Designing a minibinder for a methionine sulfoxide reductase

A protein surface that mixes charged, polar and greasy side chains poses a problem of balance: a binder has to cover nonpolar atoms without stranding charges away from water or from a partner. The surface here belongs to a peptide-methionine (R)-S-oxide reductase from Protostomia, and the binder is a 69-residue miniprotein that meets it with two helices.

Target sequence: MNILRLVAEERERKKQQSASPEFRKLEEAASGKDKGVCPIRMEKERLRKSLTPVEYYVTQERGTERPFSGKHLREKGDGLYTCVVCDNTLFRSDQKFDTMCGWPAFSDVIAQGKVTLSKDMSHGSQRIEVSCSQCNAHVGHVFDDGPKPAKIRYCVNSASLDFKKHSTV

Starting binder sequence: SRERIEELYRKSESYYGEFLDEYNFYAEKLREGGHSENQRRIFRDVVAGSKIFMRKLQRKVEELARLLQ

Modelled complex:
């Protein structure tokens, strides 16, 4: 069995399929949206001191954490996921779902305007980058293969997020 | 059912492709040079992790292919 040929065939099949309406809205937002609001810029030197090397690389240099290594991958608690740099709230725990992809996955953002979407050609094909709208920290990417009905998957780095667990006490 | 097996098969292929893209991207960064020791350590970790899960996903795809045939 030639897995590389099968991957290539599946990618060709997906090119022939229409993206979901929800994903097309995200593509439009990434291709020409005027954001209007200037994000808070954090000094790089301060960030190097307060962030771990992986957090800095991921958030400031648009890196990717090692798959299956992230502190939030198996987090199942009820709460909110915030930007590790500026505490902007990005996702709710009830938007999180399990995948085989090795990074945390969310079906939606917590509210409109909390993330910025932009085109990313860095891996030889177009992806849509997700960044924090408040401080521009890199968070991850969004894909058109999530759970029905929207089929949206925000694939994000644990290194971009803190988790604020809801307390019942 | 056959439809669920087909769905898992296609998802497994797609996830393999994602690990392959990460593998190729960071393997190329290691070949480029000019990166810090901390960056290269991160790159090697992603390459190694992606490779491990590519093998696991390949075995999963092969298993699902047999169920479809």

All structures and outcomes here are computed rather than measured, with each effect resting on how a prediction model rates the interface. Each mutant is compared with its parent, the best design so far, and an edit is carried forward only if the mutant ranks higher.

(1) How does R10N rate as an edit to the binder? In helix 1, R10 forms a salt bridge with target E10 and also lies against the like-charged target R13. The edit is most likely neutral for predicted binding. N10 only grazes those residues, binder E13 gains a salt bridge to target R13, and binder F25 loses contact with target S122. The gains and losses may cancel, and R10 stays.

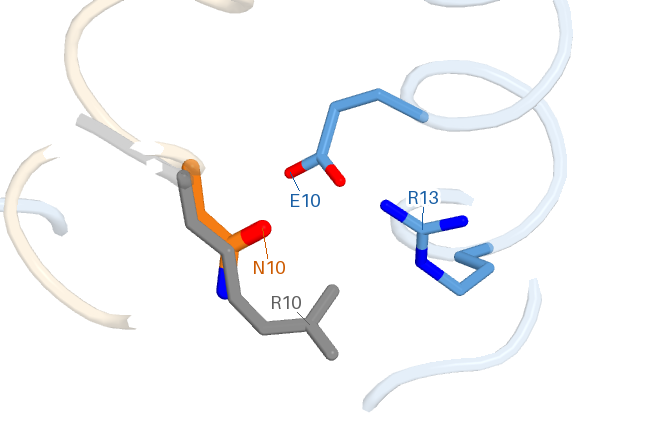
R10N beside target E10 and R13, with the old side chain in gray, the new one in orange and target residues in blue. The close-ups each come from a single predicted structure, whose polar contacts are dashed; some don't hold up in repeat predictions, and the text doesn't count them.

(2) Is the K29F mutant a stronger binder than the parent, whose K29 in helix 1 only brushes target Y57? No, it is predicted to be weaker. The model cannot place this mutant reliably, and the faint original contact does not explain the loss.

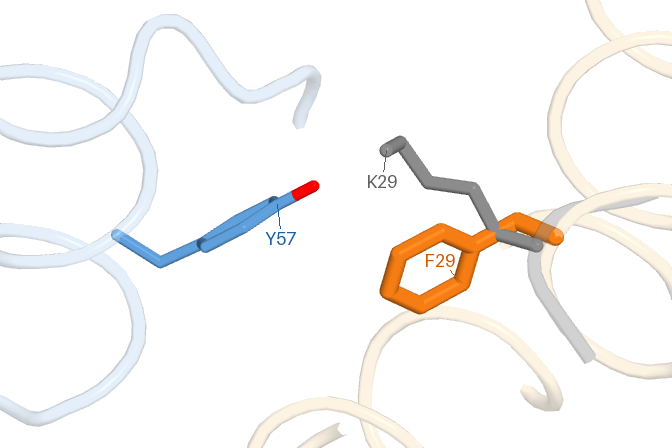
K29F near target Y57, with the mutant laid onto the parent's pose.

(3) Does F25D improve affinity for the target? The ring of F25, in helix 1, rests against target S122 and H123. No, predicted affinity drops, and no dependable complex emerges. Aspartate is short and costly to remove from water, so it is probably a poor substitute for a broad ring covering this loop.

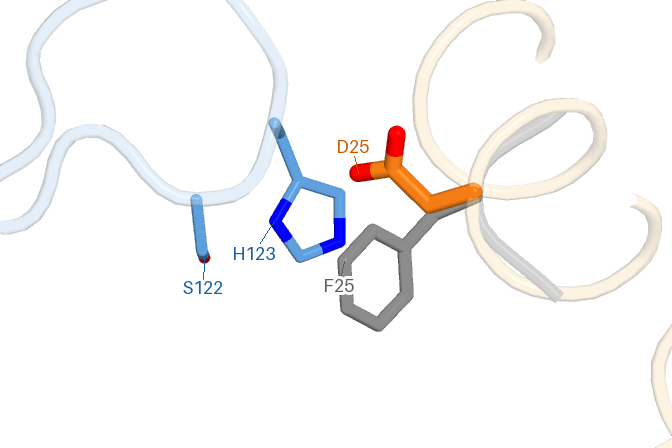
F25D overlaid on the parent's pose, with target S122 and H123.

(4) Is K11R an improvement or a regression, given that K11 in helix 1 scarcely reaches target D145? It is neither, as modelled binding is on par with the parent. Arginine keeps the positive charge and skims target D145, G146 and P147, apparently too lightly to matter.

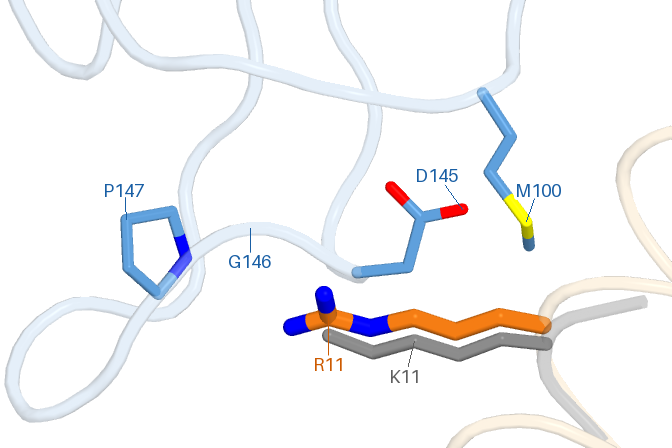
K11R with target M100, D145, G146 and P147.

(5) Can F43I be regarded as beneficial for engaging the target? F43 sits in helix 2, against target Y57. No, the edit is predicted to be detrimental, and the binder's placement becomes uncertain. Isoleucine is also hydrophobic, which suggests that the reach or flat face of the aromatic ring matters here.

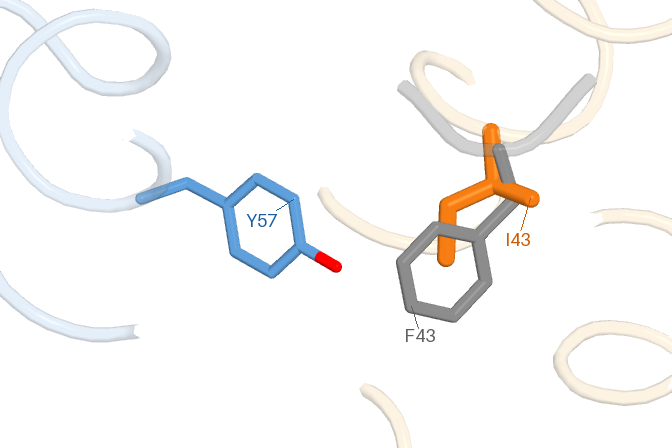
F43I next to target Y57, shown in the parent's pose.

(6) How does I42R stack up against the parent, where I42 in helix 2 nestles against target V54 and Y57? It falls behind in predicted binding, with no trustworthy arrangement of the two chains. A long, charged side chain is probably ill suited to a patch made of a valine and an aromatic ring.

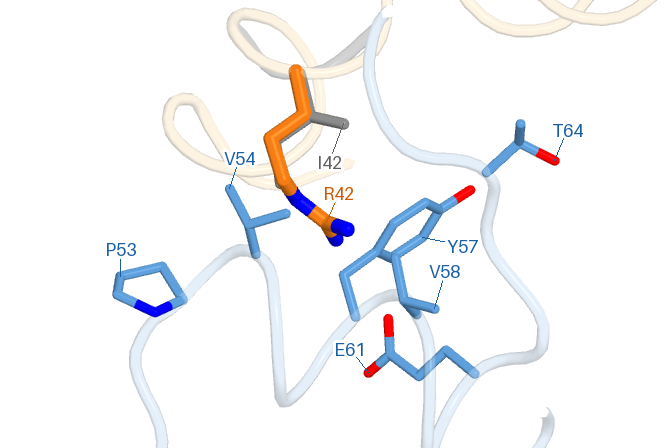
I42R laid onto the parent's pose among target P53, V54, Y57, V58, E61 and T64.

(7) How should E22D be rated? In helix 1, E22 hydrogen bonds to target T64 and H123, lies against T64 and W103, and forms a salt bridge with R127. The edit is most likely harmful to computed binding, and the model settles on no clear complex. Aspartate keeps the charge but is one carbon shorter, so it may fail to reach these partners together.

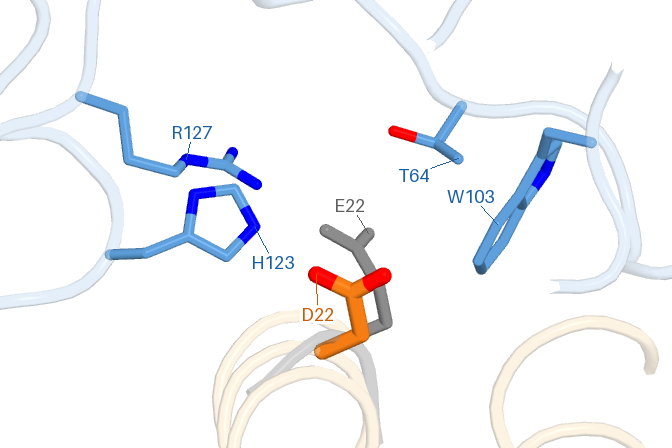
E22D in the parent's pose, with target T64, W103, H123 and R127.

(8) Does E62I make a stronger binder than the parent? E62, late in helix 2, touches target M1. No, the prediction is for weaker binding, with the docking left in doubt. Isoleucine might seem a natural neighbor for methionine, so that contact does not account for the result.

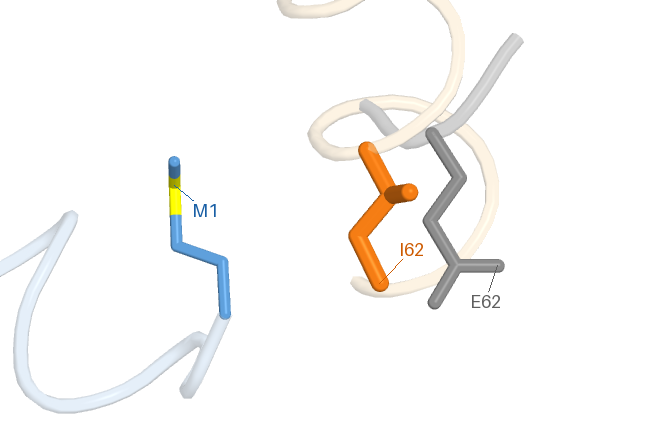
E62I beside target M1.

(9) Would K11L raise affinity, with leucine replacing the helix 1 lysine that grazes target D145? No, predicted affinity holds steady. L11 makes fuller contact with D145, and binder E18 now meets target F143. These added contacts seem to be worth little, and the edit is not kept.

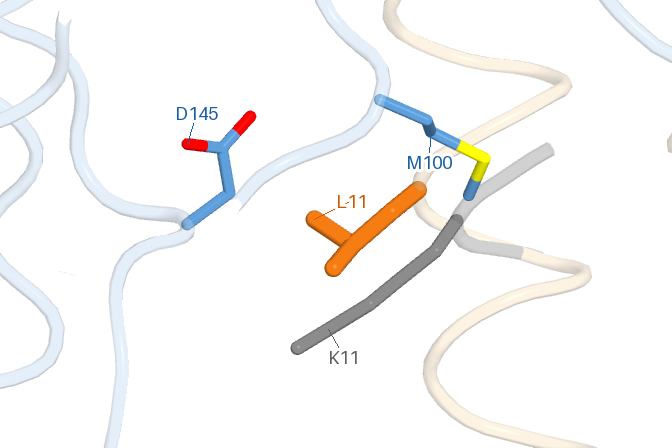
K11L with target M100 and D145.

(10) In terms of binding, is F19R an improvement or a regression? F19 projects from helix 1 into a cluster of target P67, F68, C101 and W103. It is a predicted regression, and the mutant has no reliable bound position. The likely cost is putting a charge into largely nonpolar surroundings while removing the ring that fits them.

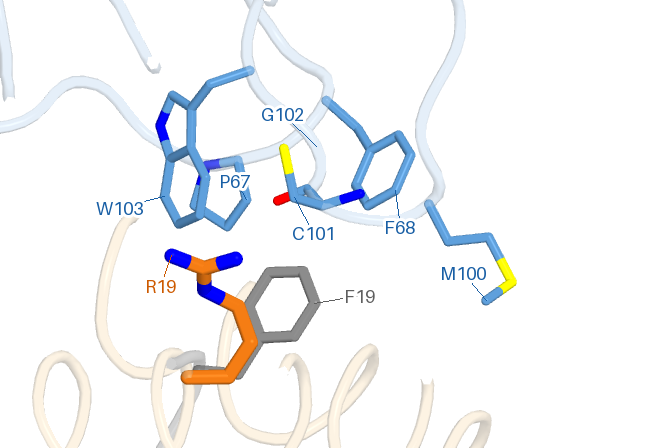
F19R overlaid on the parent's pose, with target P67, F68, M100, C101, G102 and W103.

(11) Can K11H be counted as beneficial, where the parent's lysine in helix 1 makes only glancing contact with target D145? No, it is inconsequential in the prediction. Histidine touches D145 just as lightly, binder E18 gains contact with target F143, and binder R10 loses its salt bridge to target E10. With lysine, arginine, leucine and histidine all level, this position appears to contribute little.

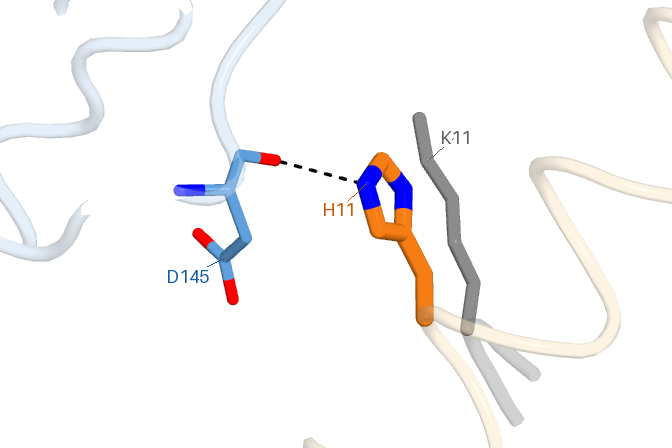
K11H near target D145.

(12) How does D21A compare with the parent, in which D21 of helix 1 forms a salt bridge with target R11? It trails in modelled binding and yields no convincing complex. Alanine favors a helix but cannot pair with arginine, so the lost charge pair is the probable cause.

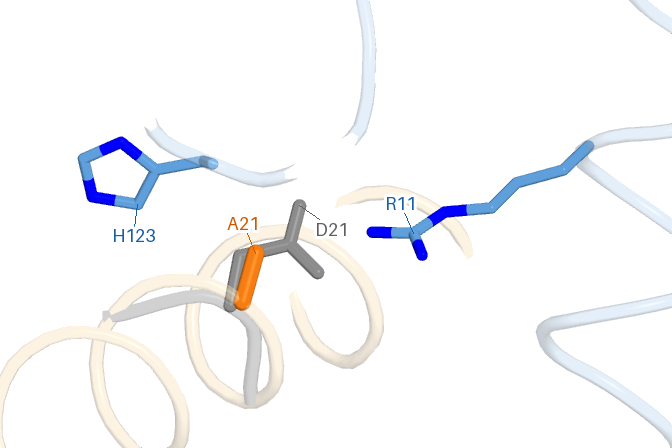
D21A set in the parent's pose, with target R11 and H123.

(13) How does E22K rate? It replaces the helix 1 glutamate that engages target T64, W103, H123 and R127. Most likely it harms predicted binding, and the binder's position is unresolved. Lysine would bring a positive charge toward R127 and cannot accept hydrogen bonds. Together with E22D, this suggests that the site needs both the charge and the length of glutamate.

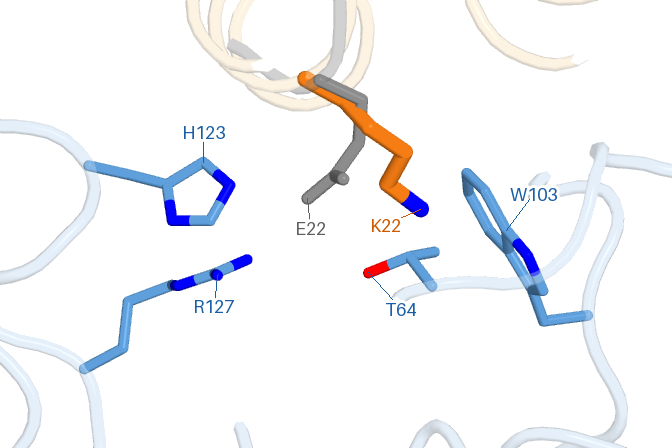
E22K laid onto the parent's pose, with target T64, W103, H123 and R127.

(14) Is the F53E mutant a stronger binder than the parent, whose F53 in helix 2 leans on target F68? Yes, it is predicted to be far stronger, and it becomes the parent. E53 lies against both target P67 and F68, and binder D45 gains a salt bridge with target R66. Giving up an aromatic pair looks costly, but the slimmer, flexible glutamate may let helix 2 sit better along this loop.

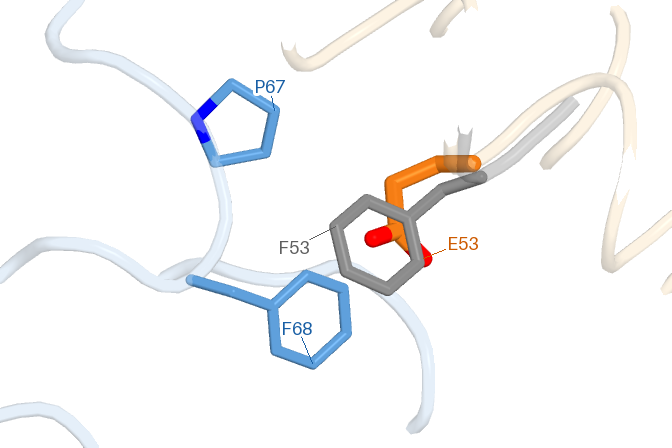
F53E beside target P67 and F68.

(15) Does G49Y improve the affinity of this new parent? G49, in helix 2, lies just within reach of target R66 and P67. No, computed affinity drops steeply, and the model finds no secure fit. Glycine has no side chain, so its faint contact may mark a close approach that leaves no room for tyrosine.

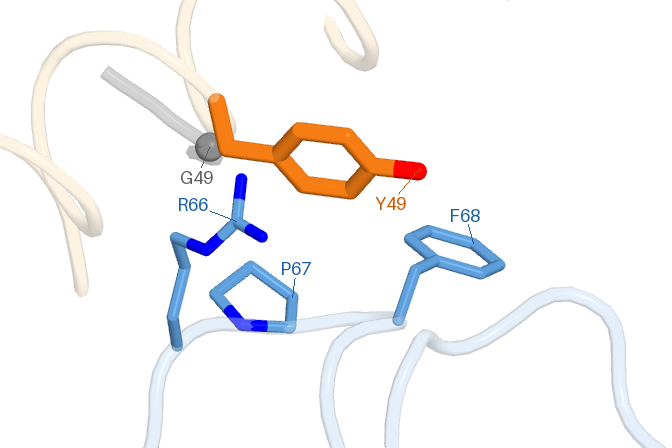
G49Y with target R66, P67 and F68.

(16) Is Y26G a step forward or back for binding? Y26 in helix 1 rests on target Y57 and T64 and hydrogen bonds to the backbone of T64. It is a large step back in the prediction, leaving no credible bound structure. Glycine gives up both the ring and the hydroxyl and may also loosen the helix, and this mutant cannot separate those effects.

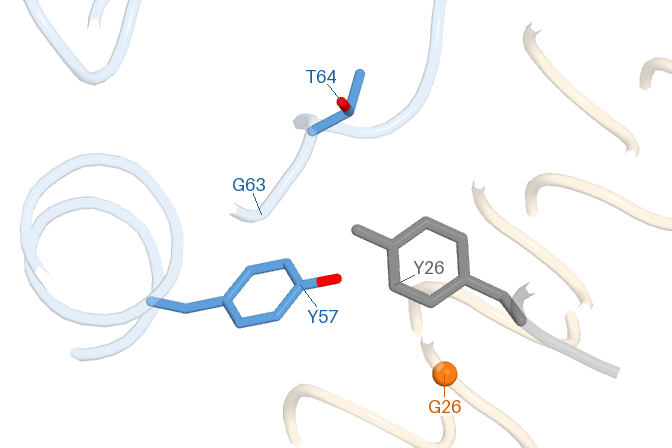
Y26G with target Y57, G63 and T64.

(17) Can N38I be regarded as beneficial for engaging the target, given that N38 in helix 2 hardly meets target P53? Yes, it is predicted to be beneficial, and it joins F53E in the parent. I38 now sits firmly against P53. The proline ring is nonpolar, so a branched hydrocarbon probably matches it better than a polar amide does.

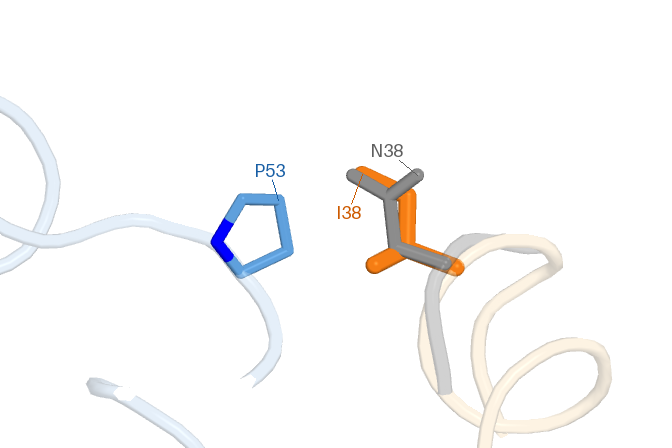
N38I beside target P53.

(18) How does G49Y stack up against the parent now that it carries F53E+N38I? G49 in helix 2 still only skims target R66 and P67. The mutant is far behind in predicted binding and again cannot be placed with confidence. The same result in two backgrounds supports the idea that space is tight here.

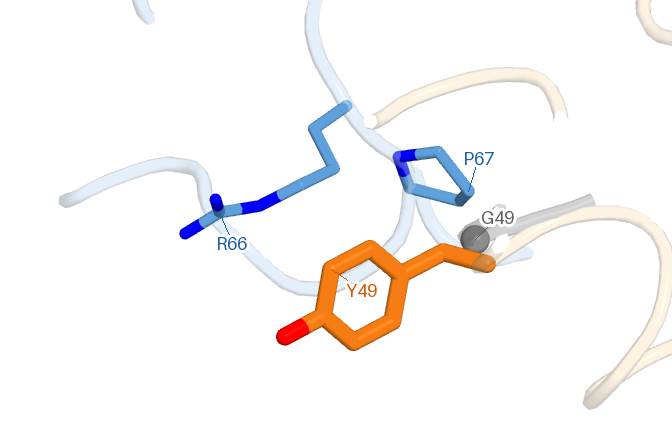
G49Y with target R66 and P67.

(19) How does E13I rate as an edit? In helix 1, E13 touches target L6 and sits close to the like-charged target E10. It is most likely beneficial for predicted binding, and it is kept. I13 lies against target L6, V7 and E10, while binder V61 gains contact with target M1. Isoleucine plausibly helps both by removing a repulsion and by covering the greasy face of the target's first helix.

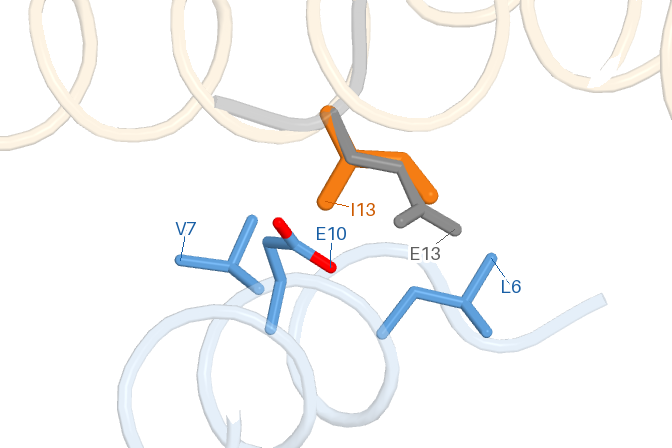
E13I with target L6, V7 and E10.

The best design overall is F53E+N38I+E13I. It ranks far above the start in predicted binding, and its interface is modelled with confidence.

Final binder sequence: SRERIEELYRKSISYYGEFLDEYNFYAEKLREGGHSEIQRRIFRDVVAGSKIEMRKLQRKVEELARLLQ

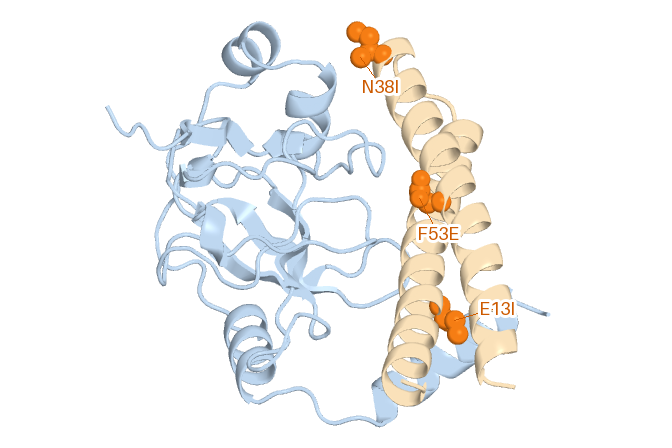
The final complex, with the target in pale blue, the binder in pale orange and the side chains that differ from the start as orange spheres.

For this target, the predictions favor aromatic side chains around well-placed acids on binder helix 1. F19 fits against target P67, C101 and W103, F25 covers target H123, and Y26 spans target Y57 and T64. Binder position 22 does best with glutamate, which reaches target T64, H123 and R127, while binder D21 pairs with target R11. At position 13, facing target L6, V7 and E10, isoleucine is preferred to an acid.

On helix 2, they favor hydrophobic I38, I42 and F43 against the target helix bearing P53, V54 and Y57. Along the target loop from R66 to F68, the preferred arrangement keeps glycine at binder position 49 and has glutamate at 53, with binder D45 pairing with target R66.

The predictions argue against bulk at binder position 49, against replacing F19, F25 or I42 with a charged residue, and against removing the rings at 26 and 43. They also disfavor losing the acid at 21 and shortening or reversing the one at 22. Added hydrophobicity is no general remedy: position 11 is indifferent to the residues tried, and K29F and E62I both lower predicted binding. It is favored where the new side chain settles onto nonpolar target atoms, as at binder positions 13 and 38.